# Editing a minibinder against bacterial cytochrome C

The target is a bacterial cytochrome C.

Target sequence: MSLITSGLVYKFIISGETEVAPDGRTTLLLEESERDFLLHEMRNFLIAVQQISEGIEKDDMKQIVSAAKKVGSGDLAHVPAGLMAKLPLAAKQMGLSTHKAFDQMAMDAEQLGDKEHTFSQLNQILPTCTACHSIYKVR

Starting binder: NGYMMFLRSLRADLLTEGRRLVAEGTPGAIAEARSLLEELLKEGDEFIDLAKKANDEDSPDHIRFATRKIAEARAQLAKIQ

Folding the sequences together gives this model.
Amino acid sequence: MSLITSGLVYKFIISGETEVAPDGRTTLLLEESERDFLLHEMRNFLIAVQQISEGIEKDDMKQIVSAAKKVGSGDLAHVPAGLMAKLPLAAKQMGLSTHKAFDQMAMDAEQLGDKEHTFSQLNQILPTCTACHSIYKVR
Amino acid sequence: NGYMMFLRSLRADLLTEGRRLVAEGTPGAIAEARSLLEELLKEGDEFIDLAKKANDEDSPDHIRFATRKIAEARAQLAKIQ
């Protein structure tokens, strides 16, 4: 068995349902409803980031807590089983890490009320967003 | 619930990839395998705590699942120590 054949088997079995796009990114092969769910979640993350950034500027801990909770671990409960089955391990790890980081941000904002700490947490989350978007796409 | 099912899916993937990397056997693969398997152990303990706190009709199955995955991960870690 060639290295190329072994890589294709690993890719489809271990890395989920994907294929390499012409731009070098990994395309997630999702059904239309699963793709729409994922895109909706990405819009929710953008809204949360905007609301958190605004809350930091305004020193508004209530706004930060509310926005971070909306995209925390509770949000993972809504991932369709079909989408979950198709996500590569690395995407699941980044997704879990991101949701947990927003949970921690909400907790810290409520307990500490320290906008510089919240800003630091946001700067730690955003590289995961850009890393995932640099690696994966949807069709 | 869906959160627990997501976590179960992730743990299964961690074990599958960890086993593959242990079998590959190169120093880089072994280092990555150790990292994934140790993450599984930590998250497994957290998962069991969540299932105990929830204490619902599915909790015993969740605990059994996690206990088995932890045991399998420890067996793999033993192979590379």

All structures and binding effects described here are predicted by computer, and none was measured in a laboratory.

## Step 1: R20→L

Binder R20, on helix 1, rests against target Y10. Due to R20→L, the predicted interaction is severely undermined, and no reliable binding pose emerges. Leucine may lack the reach or polar tip that suits this spot. The starting design remains the template on which edits are made.

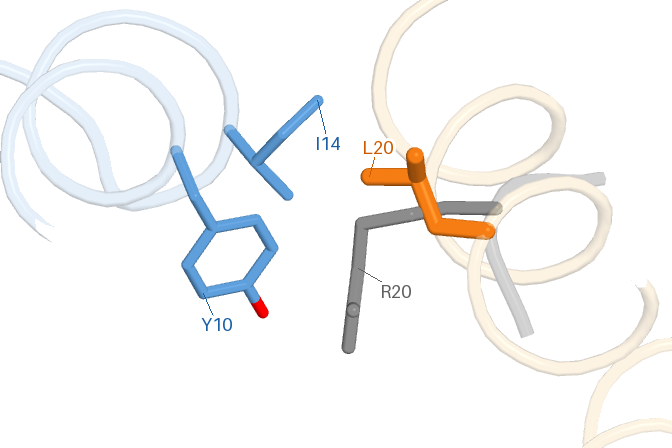
R20→L overlaid on the template's pose near target Y10 and I14, with the old side chain gray, the new one orange and target residues blue. The close-ups each come from a single predicted structure, whose polar contacts are dashed; only those that persist from model to model count as bonds in the text.

## Step 2: D13→Y

Binder D13, also on helix 1, lies against target L89 and forms a salt bridge with target K92. Carrying D13→Y, the binder is predicted to be greatly impaired relative to the template, with no dependable placement. A bulky, neutral ring cannot replace the charge pairing, which is a likely cause.

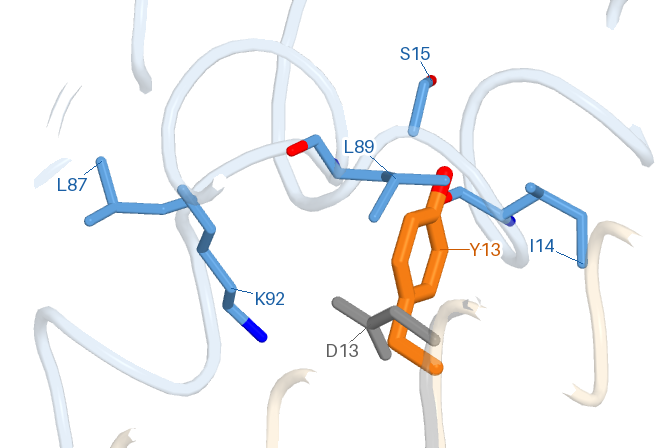
D13→Y overlaid on the template's pose near target L87, L89 and K92.

## Step 3: M5→S

Binder M5, early in helix 1, only grazes target M84. Carrying M5→S, the binder is expected to attach more firmly. Serine now packs against M84, perhaps because a shorter side chain lets the helix settle closer. This variant becomes the template.

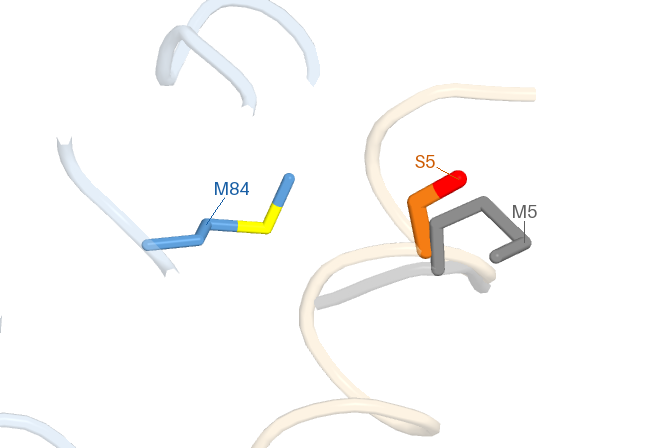
M5→S beside target M84.

## Step 4: L7→R/E17→R

On helix 1, binder L7 packs against target L96, and binder E17 against target L89. L7→R/E17→R leaves a much weaker predicted binder, whose position on the target is uncertain. Both edits put positive charge beside leucines on a surface that already carries lysines, so either could be responsible.

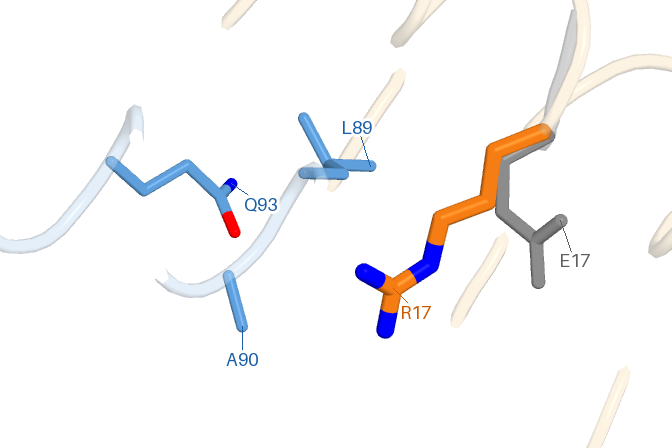
E17→R overlaid on the template's pose near target L89, A90 and Q93.

## Step 5: L7→F/E17→M

The same binder positions, facing target L96 and L89, now receive hydrophobic side chains. Predicted affinity for the target worsens sharply, and no convincing pose is found. Hydrophobicity alone seems insufficient: phenylalanine may crowd L96, or the glutamate's charge may be missed.

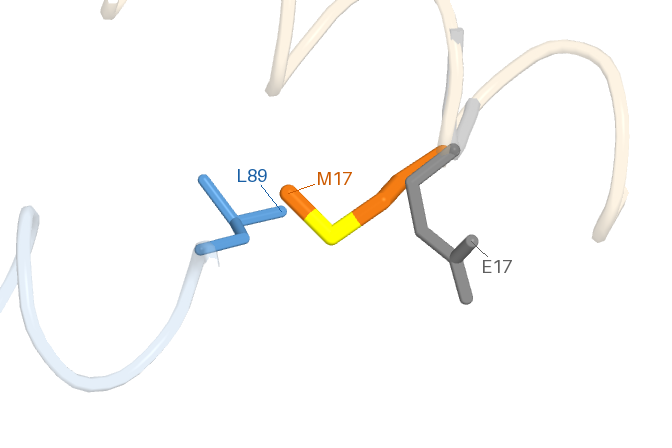
E17→M overlaid on the template's pose near target L89.

## Step 6: G2→L/D13→A

Binder G2 brushes target L76 and A77, while binder D13 contacts target L89 and pairs with K92. Due to G2→L/D13→A, the modelled interaction is badly undermined, leaving no trustworthy pose. Alanine, like tyrosine, cannot form the salt bridge, although added bulk at position 2 may also contribute.

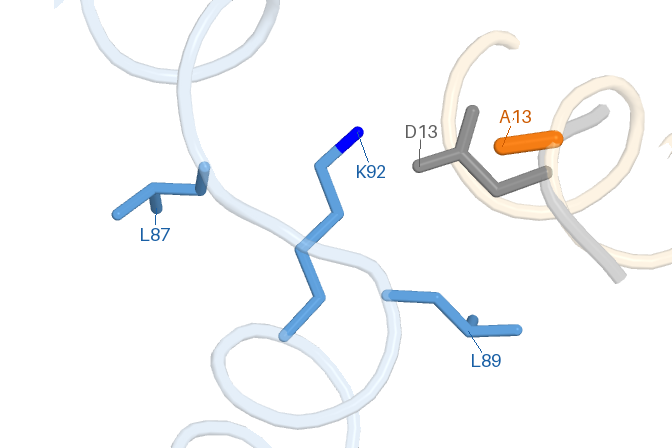
D13→A overlaid on the template's pose near target L87, L89 and K92.

## Step 7: E17→Q/E39→M

Binder E17 lies against target L89, and binder E39, on helix 2, hydrogen-bonds to target Q93. Carrying both edits, the binder is heavily impaired in predicted binding and cannot be placed with confidence. Each edit removes a negative charge, and methionine is a poor hydrogen-bond partner. Their effects cannot be separated here.

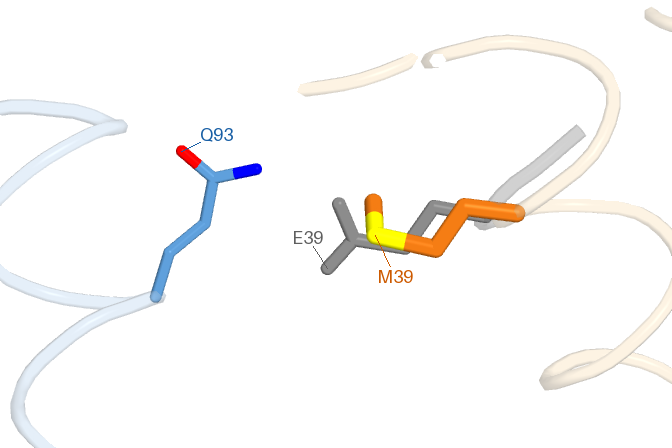
E39→M overlaid on the template's pose near target Q93.

## Step 8: S9→T

Binder S9, on helix 1, hydrogen-bonds to target K92. With S9→T, the binder is expected to attach less firmly. Threonine only skims M84 and K92. Binder D13 gains contact with target I13, but binder S5 loses its packing on M84, and binder L10 its packing on K92. The extra methyl group plausibly nudges the helix out of a close fit, so the template keeps serine.

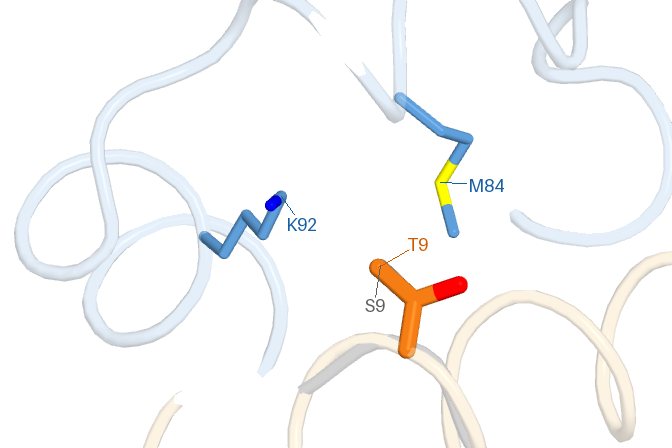
S9→T beside target M84 and K92, with the template overlaid on the new pose.

## Step 9: E39→Q

Binder E39, the partner of target Q93, is now edited alone. E39→Q leaves a far weaker binder in the prediction, without a reliable pose. Glutamine has nearly the same shape and can still hydrogen-bond, which suggests that the negative charge matters.

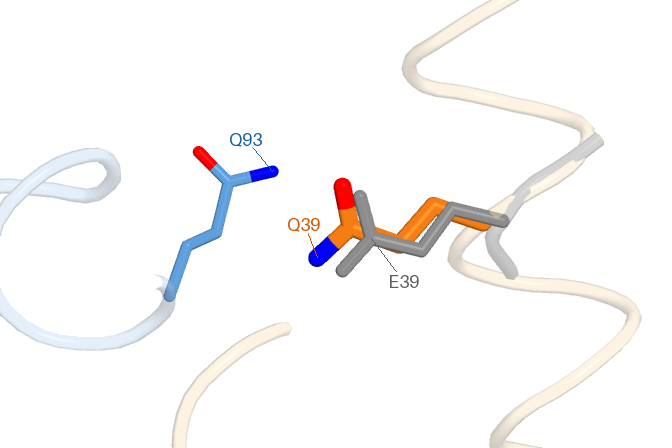
E39→Q overlaid on the template's pose near target Q93.

## Step 10: D13→Y

This edit returns on the template containing S5, where binder D13 packs against target L89 and K92 and forms the salt bridge to K92. Computed affinity worsens greatly, and the pose is again uncertain. The result in both backgrounds supports a need for a small, acidic side chain here.

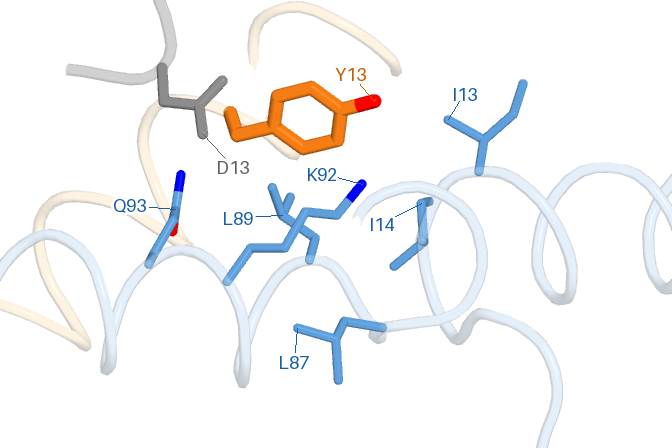
D13→Y near target L89, K92 and Q93.

## Step 11: R11→A/H62→N

Neither binder R11, on helix 1, nor binder H62, on helix 3, keeps a steady hold on the target. Due to R11→A/H62→N, the predicted interaction is reinforced. The new residues make no lasting target contact either, and binder K42 now approaches target K100, a like charge that would ordinarily repel it. The contacts do not explain the gain, and neither edit can be credited alone. Both join S5 in the new template.

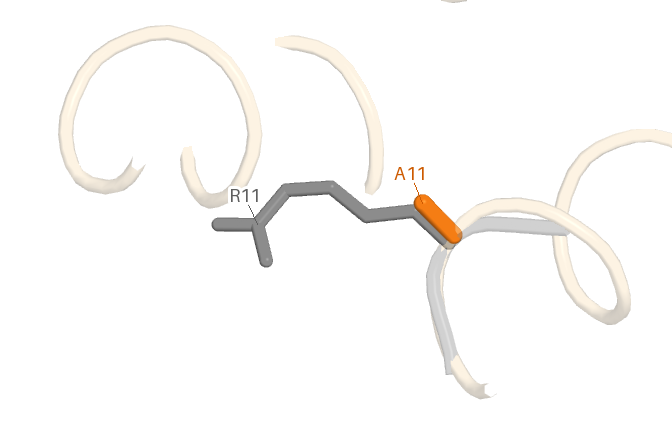
R11→A, with the earlier binder overlaid on the new pose and no target residue close enough to draw.

## Step 12: E39→Q/L50→R

On helix 2, binder E39 now packs against target Q93 as well as hydrogen-bonding to it, while binder L50 has no persistent target contact. Carrying E39→Q/L50→R, the binder is impaired in predicted binding relative to the template. Q39 keeps the hydrogen bond but loses the packing, and R50 just reaches target S73. Step 9 makes E39→Q the likelier cause, though the drop is smaller here.

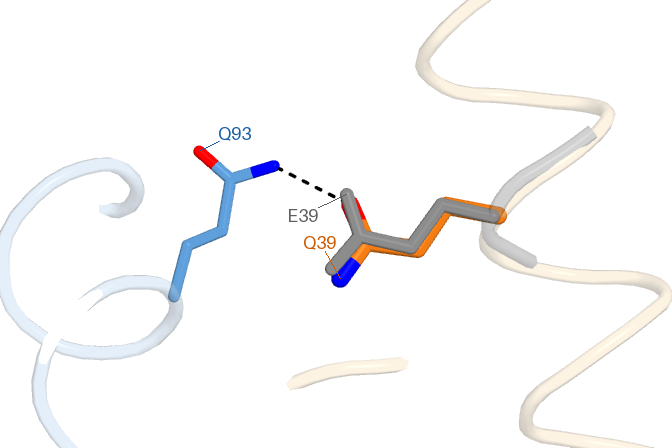
E39→Q beside target Q93.

## Step 13: E39→Q/E46→D

Binder E39 contacts target Q93, and binder E46, further along helix 2, forms a salt bridge with target K100. With both edits, the binder is expected to attach less firmly. Q39 again keeps only the hydrogen bond, D46 makes no steady target contact, and binder S9 stops packing against target M84. Aspartate is probably too short to reach K100, but its share of the loss is unknown.

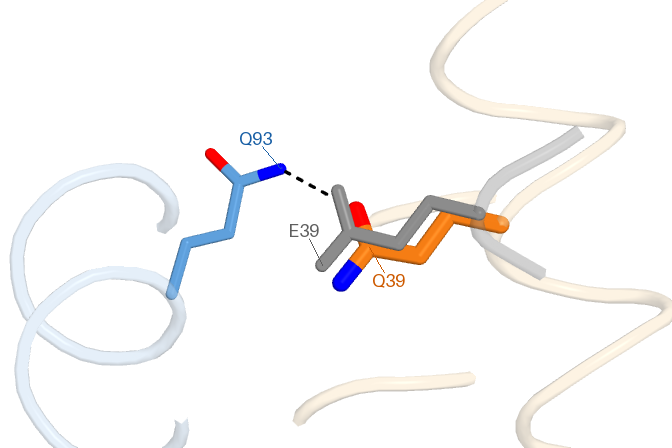
E39→Q next to target Q93.

## Step 14: A12→S/A71→E

Binder A12, on helix 1, and binder A71, on helix 3, have no lasting contact with the target. A12→S/A71→E leaves a binder predicted to be about equally good. The new side chains also stay clear of the target, which probably explains the tolerance. The edits are not carried forward.

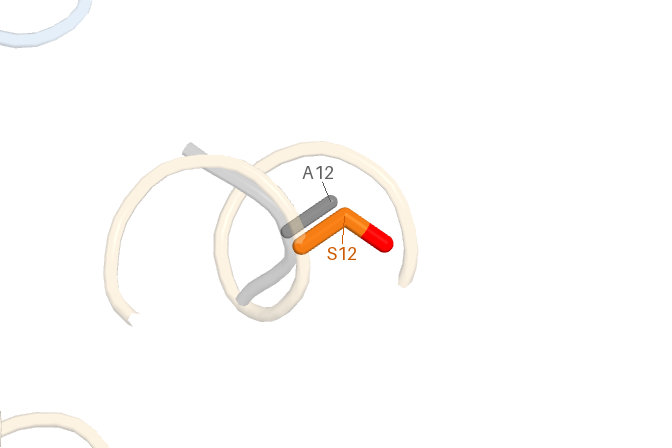
A12→S, with no target residue close enough to draw.

## Step 15: Y3→S/E17→L

Binder Y3 lies across target S73, L76 and A77, while binder E17 meets target L89. Predicted affinity worsens steeply with this pair, and no credible pose remains. Serine cannot cover the surface that an aromatic ring does, and leucine removes the charge at position 17. Either could loosen helix 1.

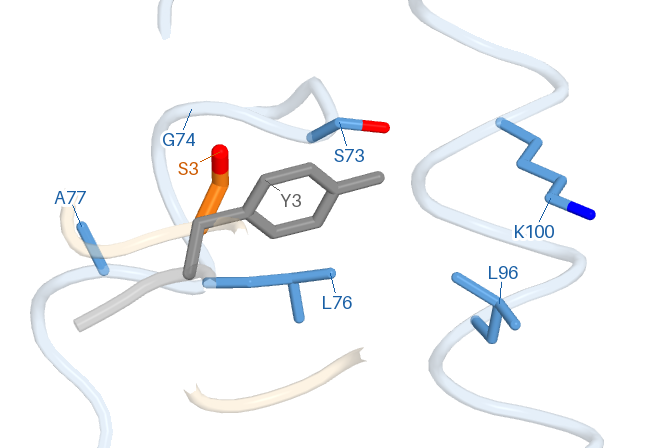
Y3→S near target S73, L76 and A77.

## Step 16: S9→A/E17→F

Binder S9 packs against target M84 and hydrogen-bonds to K92, and binder E17 rests on target L89. Due to S9→A/E17→F, the modelled interaction is strongly undermined. A9 only brushes M84 and K92, while F17 packs against target S15 and L89. The ring's added contact apparently cannot offset losing the serine hydroxyl, the glutamate's charge, or both.

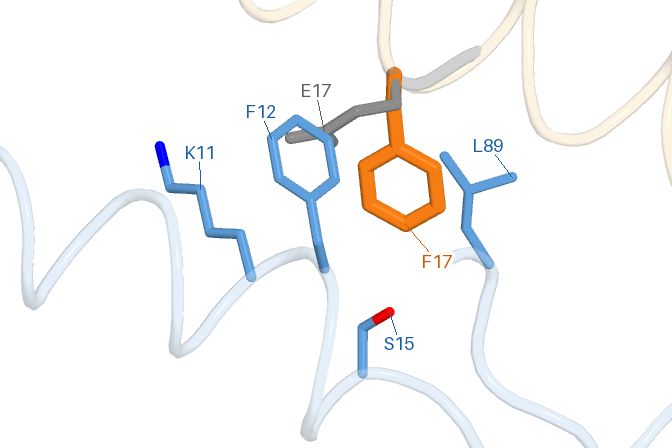
E17→F near target K11, F12, S15 and L89, with the template overlaid on the new pose.

## The final design

The best design is the template from step 11, carrying M5→S/R11→A/H62→N. It is predicted to bind far better than the starting design, with a confidently modelled interface.

Final binder: NGYMSFLRSLAADLLTEGRRLVAEGTPGAIAEARSLLEELLKEGDEFIDLAKKANDEDSPDNIRFATRKIAEARAQLAKIQ

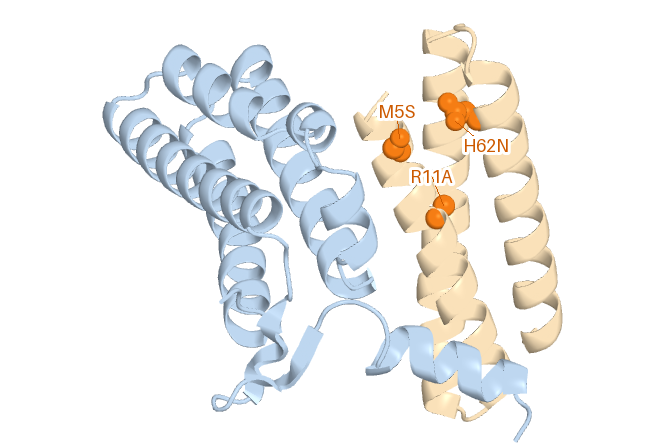
The final complex, with the target pale blue, the binder pale orange and side chains that differ from the start as orange spheres.

## What this target wants from a binder

The predictions favor a hydrophobic stripe along binder helix 1. Y3 covers target S73, L76 and A77, F6 meets L76, M84, K92 and L96, L7 and L10 rest on L96, and L14 rests on L89. Of these binder residues, only Y3 and L7 were edited, always alongside E17, so the case for them rests mainly on their contacts.

Beside target M84, small side chains are favored: serine at binder position 5, and serine at 9, where it also hydrogen-bonds to target K92.

Acidic side chains suit the polar part of the site. Binder D13 pairs with target K92, E39 engages Q93, and E43 and E46 form salt bridges with K100. Binder E17, against target L89, also appears worth keeping: every variant replacing it fares far worse in the predictions, though each carries a second edit.

The predictions argue against removing the charge at binder positions 13 or 39, branching position 9, replacing R20 with leucine and, more tentatively, shortening E46. They also favor A11 and N62 as a pair, although neither holds the target directly.